# Fitting a minibinder to a DUF2188 protein

The starting design was a helical minibinder of 94 residues, set against a bacterial DUF2188 domain-containing protein.

Target sequence: MSWKPEVLVDGKWCANALVFATKEEAEQNARDLLMRWFVPTDSRAVESTDPVNYSYADRQLNRIEGVS

Starting binder: SEEEKLSEEEKEALKERLLNQPKHVQLSPKAIALIERKELSRKEIEKLADELFNSDVKEDIENMSNHSPKEKEKLKERTKRKIYKILERIYLPQ

The two are predicted to dock like this:
């Protein structure tokens, strides 16, 4: 199980290509994007079956090498 | 209404928000210096808005699901305008 960050733009939930191992990482990343972008009106994390490709800790996005 | 004007506390909160970038987003030293100033000219605001947009937000929009290329271009323009307007509220004299 993995988690994708999403932001709400014009009534649509939109994801980029990031997939995290925990809900907490995805929520934090989506919140930080919401705060930078100024256009989205909400943020969330959604469950996914996609392979994890990044981690997000201490406001740093790290690619998970050789896996995913 | 006064919702168009920002208090000094609100201005400082927005500046902190702009400086509080994730580590993968690289702002130039000149952009950081501009953010920390009290006032900027319109020309300086335009330069700062362009850098903020281009640093990471542009790429996030380009990678978005559920949007056509035309919708992404419109969203990029809308986002740049929104950033510019916010900077006007922070940095232009009242």

The binder gathered around the end of a target helix and the loop that follows it, where the target presents R36, W37 and F38. Binder helices 4 and 5 enclosed the tryptophan, helices 1 and 5 flanked the phenylalanine, and binder D56 and D60 paired with the arginine. At the edges, one binder loop ran alongside target residues D58 to L61, and another reached target C14.

Every structure and binding outcome here was predicted by computation, and none was measured. Each variant was built on the best design so far, called the parent, and compared with it.

## Around the target's W37 and F38

The first variant was R17V+P22Q+I61L+S65V. Binder R17 had hydrogen-bonded to the backbone of target M35 and lain against M35 and F38. P22 had rested on target R36 and I61 on target W37, while S65 had grazed target A15. The result was a loss of predicted affinity. The variant could not be placed reliably on the target, so its contacts are unknown. Valine has neither arginine's reach nor its hydrogen bond donors, which makes R17V one plausible cause.

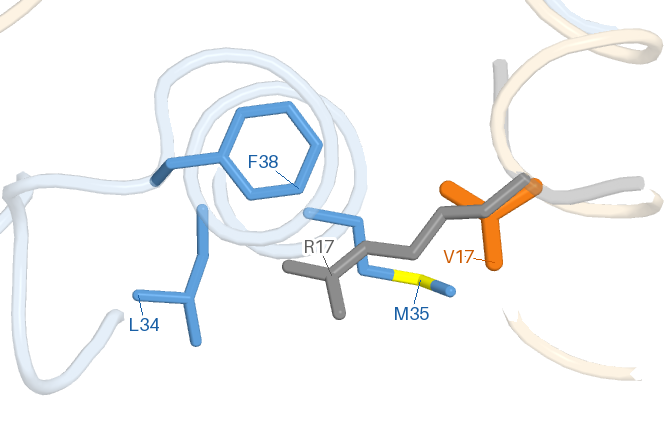
R17V near target L34, M35 and F38, with the old side chain in gray, the new one in orange and the target's residues in blue. The close-ups each come from a single predicted structure, whose polar contacts are dashed; a bond that most other predictions lack is treated as absent in the text.

L75W+R78Y changed helix 5, where L75 had touched target W37 and R78 had formed a salt bridge with target D10. When the pair was modeled, the complex was destabilized, and no dependable binding arrangement emerged. Tyrosine cannot replace the charge pairing, and tryptophan may have been too bulky for the leucine's place.

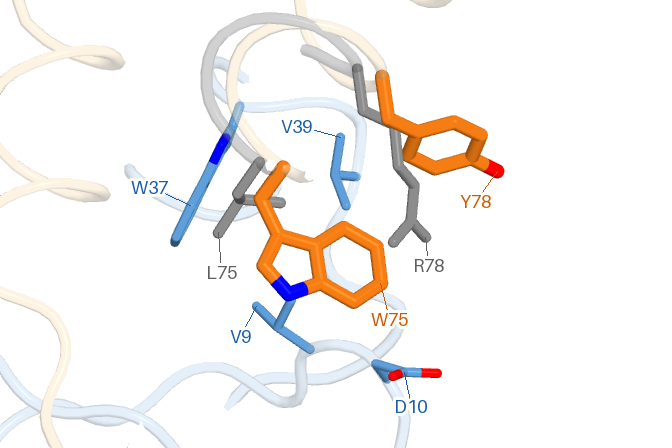
L75W+R78Y beside target V9, D10, W37 and V39.

V57L+M64L altered V57, which had sat against target R36 and W37, and M64, which had met target C14 and W37. The predicted outcome was a more stable complex, and this variant became the parent. L57 lay against target W37, while L64 only skimmed target C14, A15 and W37. Elsewhere, binder L14 reached target F38, N20 lost its hydrogen bonding to target R59, and T79 left target V39. Leucine suits a helix better than valine does, so V57L may have steadied helix 4, though the contacts alone do not explain the gain.

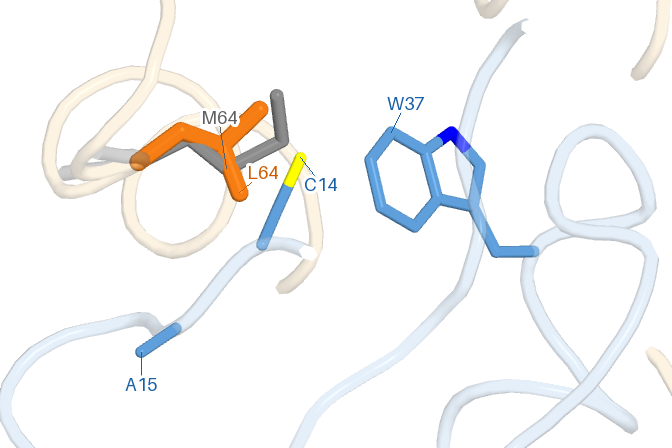
M64L next to target C14, A15 and W37.

L18F+L57M+R78H+K82D replaced L18 and K82, both neighbors of target F38, along with L57 on target W37 and R78, the partner of target D10. The computed effect on binding was strongly negative, with no trustworthy placement of the binder. Reshaping the surroundings of both aromatic rings while giving up a salt bridge probably disturbed too much at once.

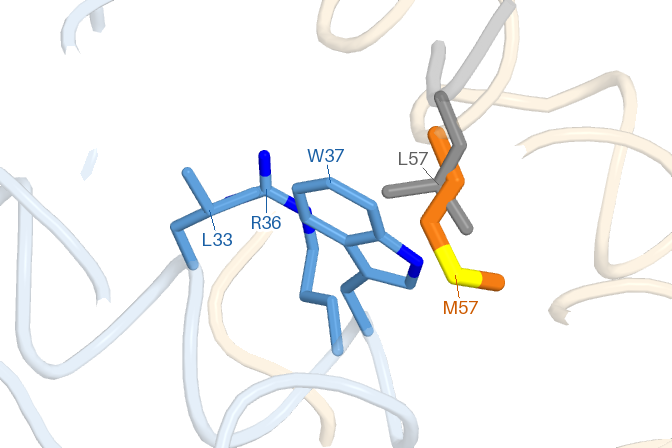
L57M with target L33, R36 and W37.

In T79V+I86R, the old threonine had touched and hydrogen-bonded to target W37, and the old isoleucine had leaned on target F38. The prediction suggested a binder far less potent than the parent, and left its position unresolved. Valine resembles threonine in shape but lacks the hydroxyl, while arginine brings a charge to a hydrophobic contact. Either could have been costly.

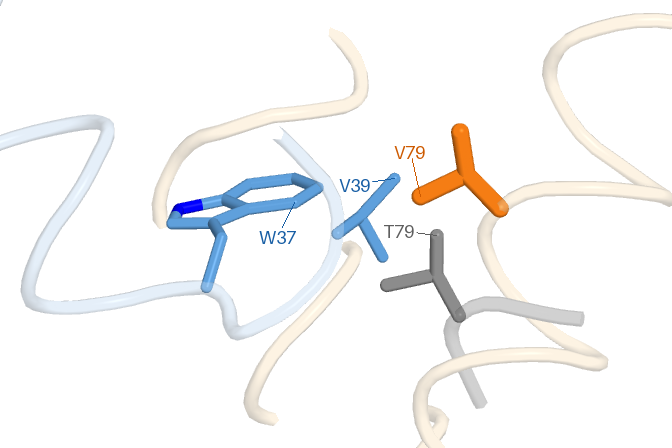
T79V alongside target W37 and V39.

## The flanking loops and their neighbors

Q21R+L64F changed a residue in each edge loop. The backbone of Q21 had hydrogen-bonded to target R59, and L64 had lightly brushed target C14, A15 and W37. With these mutations, the complex was expected to be about as stable as before, so the parent was kept. F64 settled against target C14, A15, N16 and W37, but R21 came close to the like charge of target R36. Binder N20 regained its hydrogen bonding to target R59 and K23 met target Q60, while L14 left target F38. Fuller packing and charge repulsion may have canceled out.

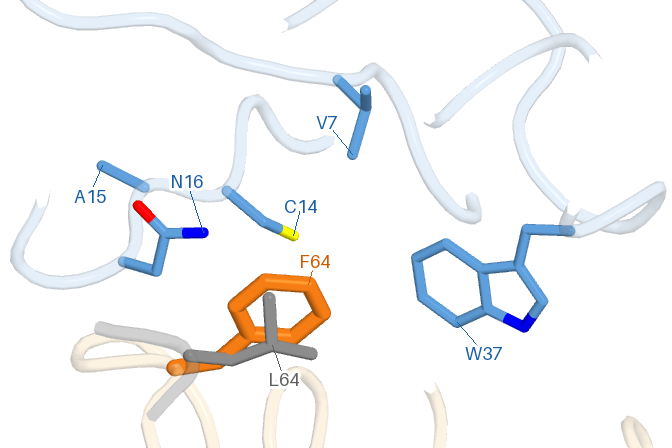
L64F among target V7, C14, A15, N16 and W37.

H24Y+L64M+H67L returned the loosely fitting L64 to methionine and replaced two histidines. H24 had only just reached target L61, and H67 had rested on target C14. The variant brought a gain in predicted affinity and became the parent. Y24 made fuller contact with target L61, M64 spread across target V7, C14, N16 and W37, and L67 stayed on target C14. Binder E71 also gained a salt bridge with target K12, N20 a hydrogen bond to target R59, and K82 a contact with target V39. Better hydrophobic packing at both edges is a likely reason, though no single mutation can take the credit.

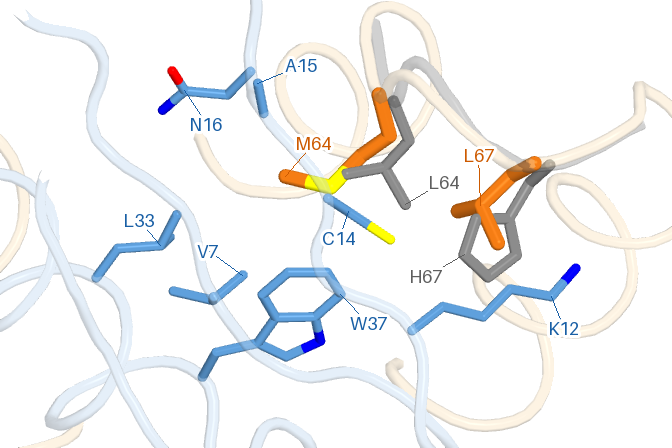
L64M+H67L with target residues including V7, K12, C14, N16 and W37.

S65T+T79S exchanged small hydroxyl side chains. S65 had hydrogen-bonded to the backbone of target A15 through both its own backbone and its side chain, and T79 had offered target W37 a hydrogen bond and a packing surface. In the model, the complex was destabilized. T65 kept only the backbone bond, S79 kept its hydrogen bond but lost the packing, and binder K23 no longer lay against target R59. The methyl group of T79 may help seat the tryptophan, although its role was not isolated.

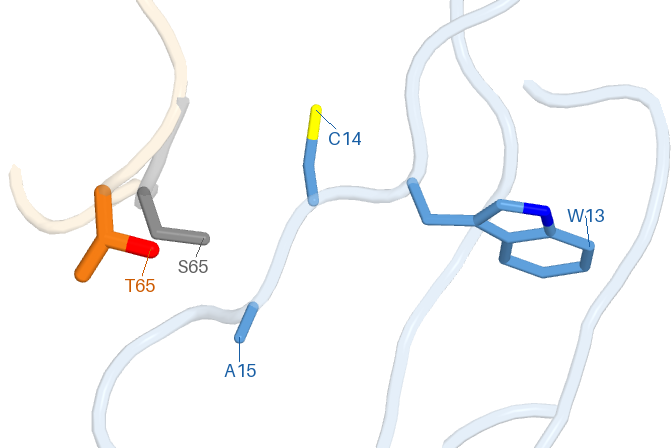
S65T beside target W13, C14 and A15.

L18Y+L57K+E71M changed the leucines resting on target F38 and W37, respectively, and the glutamate paired with target K12. The predicted outcome was a much less stable complex, with no clear binding geometry. Placing a lysine's charge in the tryptophan's hydrophobic surroundings may have hurt, as may the extra bulk at binder position 18 or the lost salt bridge.

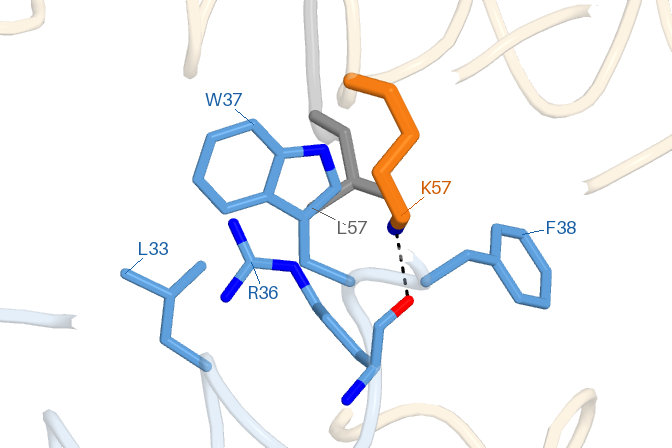
L57K near target L33, R36, W37 and F38.

Y24D+L67E+K82E put acidic side chains where Y24 had met target L61, L67 had met target C14, and K82 had lain across target F38 and V39. The modeled effect on binding was negative. D24 only grazed target Q60 and L61, and E82 kept just a faint contact with target V39. E67 formed a salt bridge with target K12, but binder E71 lost its own. That exchange and a new hydrogen bond from binder K23 to the backbone of target D58 apparently did not make up for the lost packing.

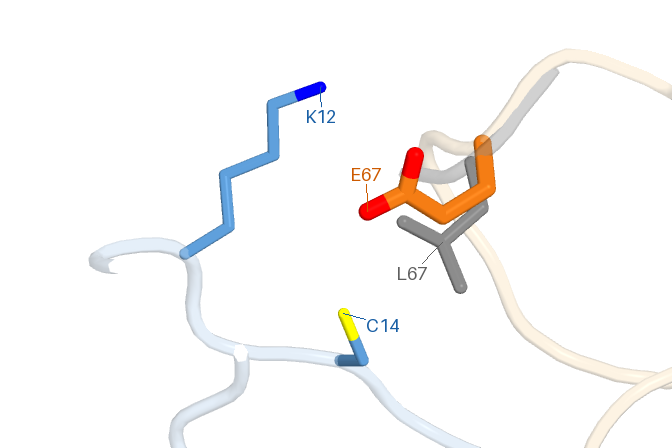
L67E with target K12 and C14.

L57I+K82E again replaced the lysine spanning target F38 and V39, this time along with the leucine on target W37. This binder was predicted to be much less potent than the parent. I57 still touched target W37, while E82 met target V39 but not F38. Packing was also lost between binder K23 and target D58, and between binder D56 and target R36. Both K82E variants gave up the contact with target F38, suggesting that lysine's long aliphatic stem is useful there. Isoleucine's branching near the backbone may also suit helix 4 less well, but these modest changes do not fully explain the size of the drop.

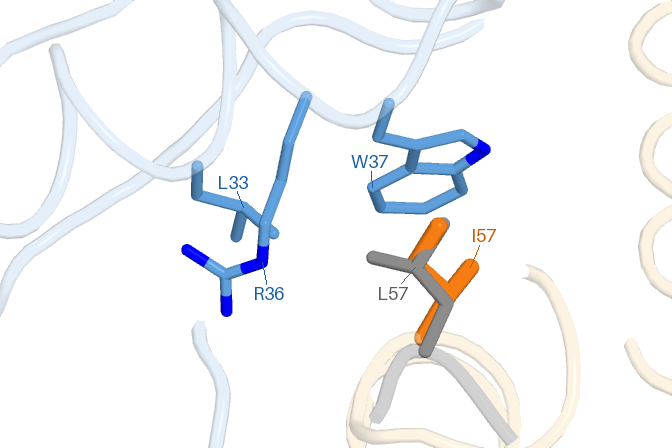
L57I next to target L33, R36 and W37.

## The polar rim and the residues beside it

N20Y+M64F+S65K altered N20, hydrogen-bonded to target R59, and S65, hydrogen-bonded to target A15, together with M64, which had covered target V7, C14, N16 and W37. With these mutations, the complex was expected to be far less stable, and the binder could not be positioned with any certainty. F64 had been accommodated in an earlier parent, so suspicion falls more on N20Y, S65K or the combination.

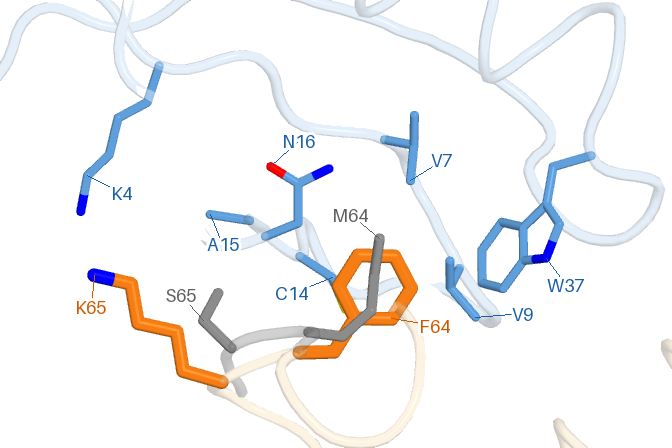
M64F+S65K with target residues including K4, V7, C14, A15, N16 and W37.

R17Y+D56Q+D60H+M64R replaced the arginine on target M35 and F38, both aspartates paired with target R36, and the methionine beside target W37. A large loss of predicted affinity followed, and no credible arrangement was found. The variant probably left target R36 without an acidic partner while pushing a positive charge into a mostly hydrophobic site.

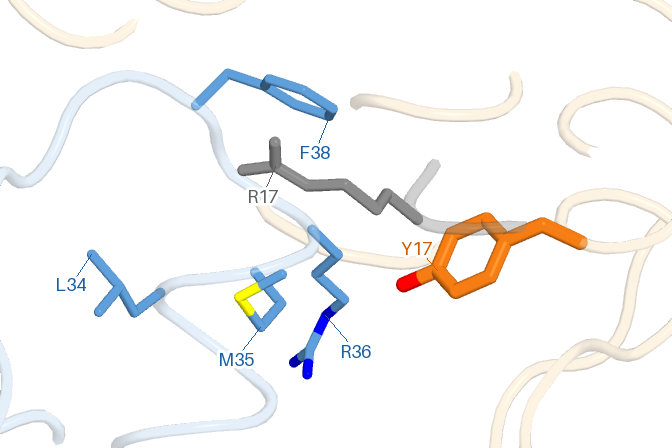
R17Y, with the variant laid onto the earlier design's pose, near target L34, M35, R36 and F38.

In N20D+D56G+S65D+I83T, N20 had hydrogen-bonded to target R59, D56 had formed a salt bridge with target R36, and S65 had bonded to the backbone of target A15. I83 had made no consistent contact with the target. When this set was modeled, the complex was stabilized, and the variant became the parent. D20 formed a salt bridge with target R59 and also hydrogen-bonded to it through the binder backbone. The other new residues made only glancing contacts: G56 with target R36, D65 with target K4 and A15, and T83 with target F38.

Nearby, binder Q21, P22 and K23 gained contacts with target R36, D32 and Q60, respectively, while L14 left target F38. The new charge pair may have drawn this loop closer and outweighed the bonds given up at binder positions 56 and 65, but N20D was never tried alone.

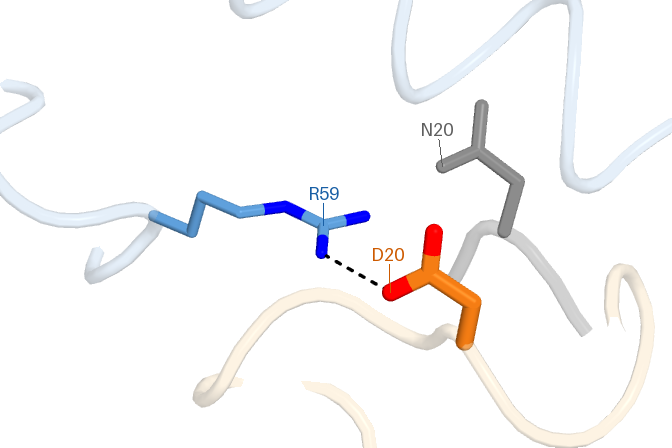
N20D beside target R59, with the old binder laid onto the new pose.

R17E+M64Y+R78L+K82I replaced the methionine on target C14, N16 and W37, plus three basic residues. R17 had engaged target M35 and F38, R78 target D10 and V39, and K82 target F38 and V39. The predicted effect on binding was sharply negative, and the binder's placement was too uncertain to read contacts from. Long basic side chains can supply both packing and polar bonds, and losing several together probably weakened the hold around target F38.

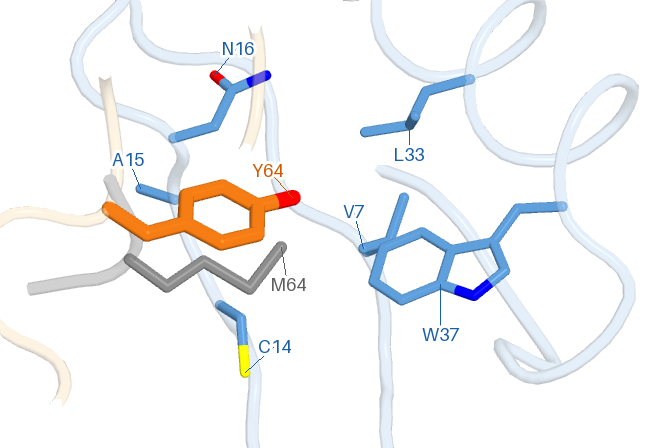
M64Y, with the variant laid onto the earlier design's pose, among target V7, C14, A15, N16, L33 and W37.

P22I+L57Q+D60S changed residues surrounding target R36. P22 had touched it and target D32, L57 had touched it and target W37, and D60 had formed a salt bridge with it while hydrogen-bonding to target N16. The prediction pointed to a far less potent binder, with no reliable docked structure. With binder D56 already gone, D60S removed the remaining acidic partner of target R36. Losing proline's rigidity and leucine's hydrophobic surface may have added to the cost.

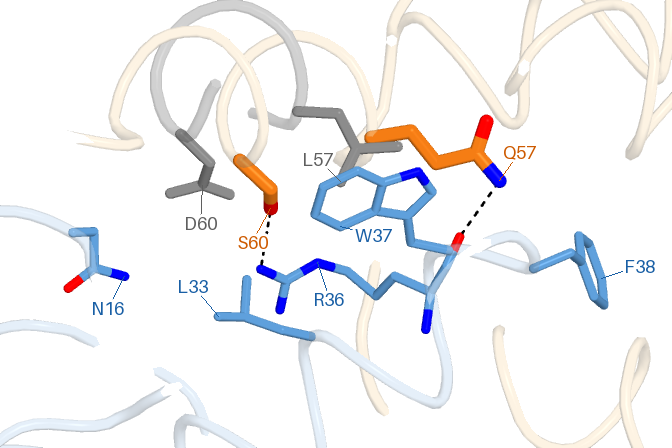
L57Q+D60S near target N16, L33, R36, W37 and F38.

## The whole interface

The best design carried N20D+H24Y+D56G+V57L+S65D+H67L+I83T, with binder position 64 back at its original methionine. It was predicted to bind far better than the starting design, and its interface was modeled with confidence.

Final binder: SEEEKLSEEEKEALKERLLDQPKYVQLSPKAIALIERKELSRKEIEKLADELFNSGLKEDIENMDNLSPKEKEKLKERTKRKTYKILERIYLPQ

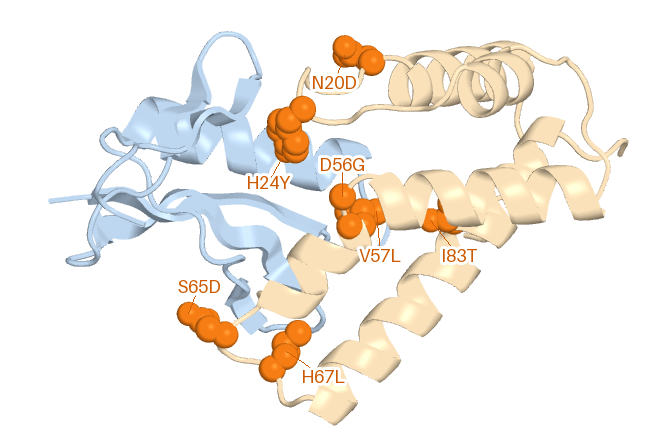
The final complex, with the target in pale blue, the binder in pale orange and the side chains that differ from the start as orange spheres.

Because mutations always came in groups, preferences at single positions remain inferences. Above all, the predictions favor a close enclosure of target W37 and F38. The tryptophan is served by aliphatic side chains at binder L57, I61, M64 and L75, with T79 providing both packing and a hydrogen bond. The phenylalanine is served by binder L18 and I86 and the long stems of R17 and K82.

Around this core, the predictions favor matched charges: binder D60 with target R36, D20 with target R59, K23 with target D58, E71 with target K12, and R78 with target D10. At the edges, they favor an aromatic residue at binder position 24 against target L61 and a hydrophobic one at 67 against target C14. Binder positions 56 and 65 could give up their original bonds in at least one combination.

The changes to avoid are those found in variants predicted to bind worse: charged or polar residues at binder positions 57, 64 and 86, acids at 24 and 82, aromatic bulk at 18 and 75, and replacement of R17, D60, R78 or T79.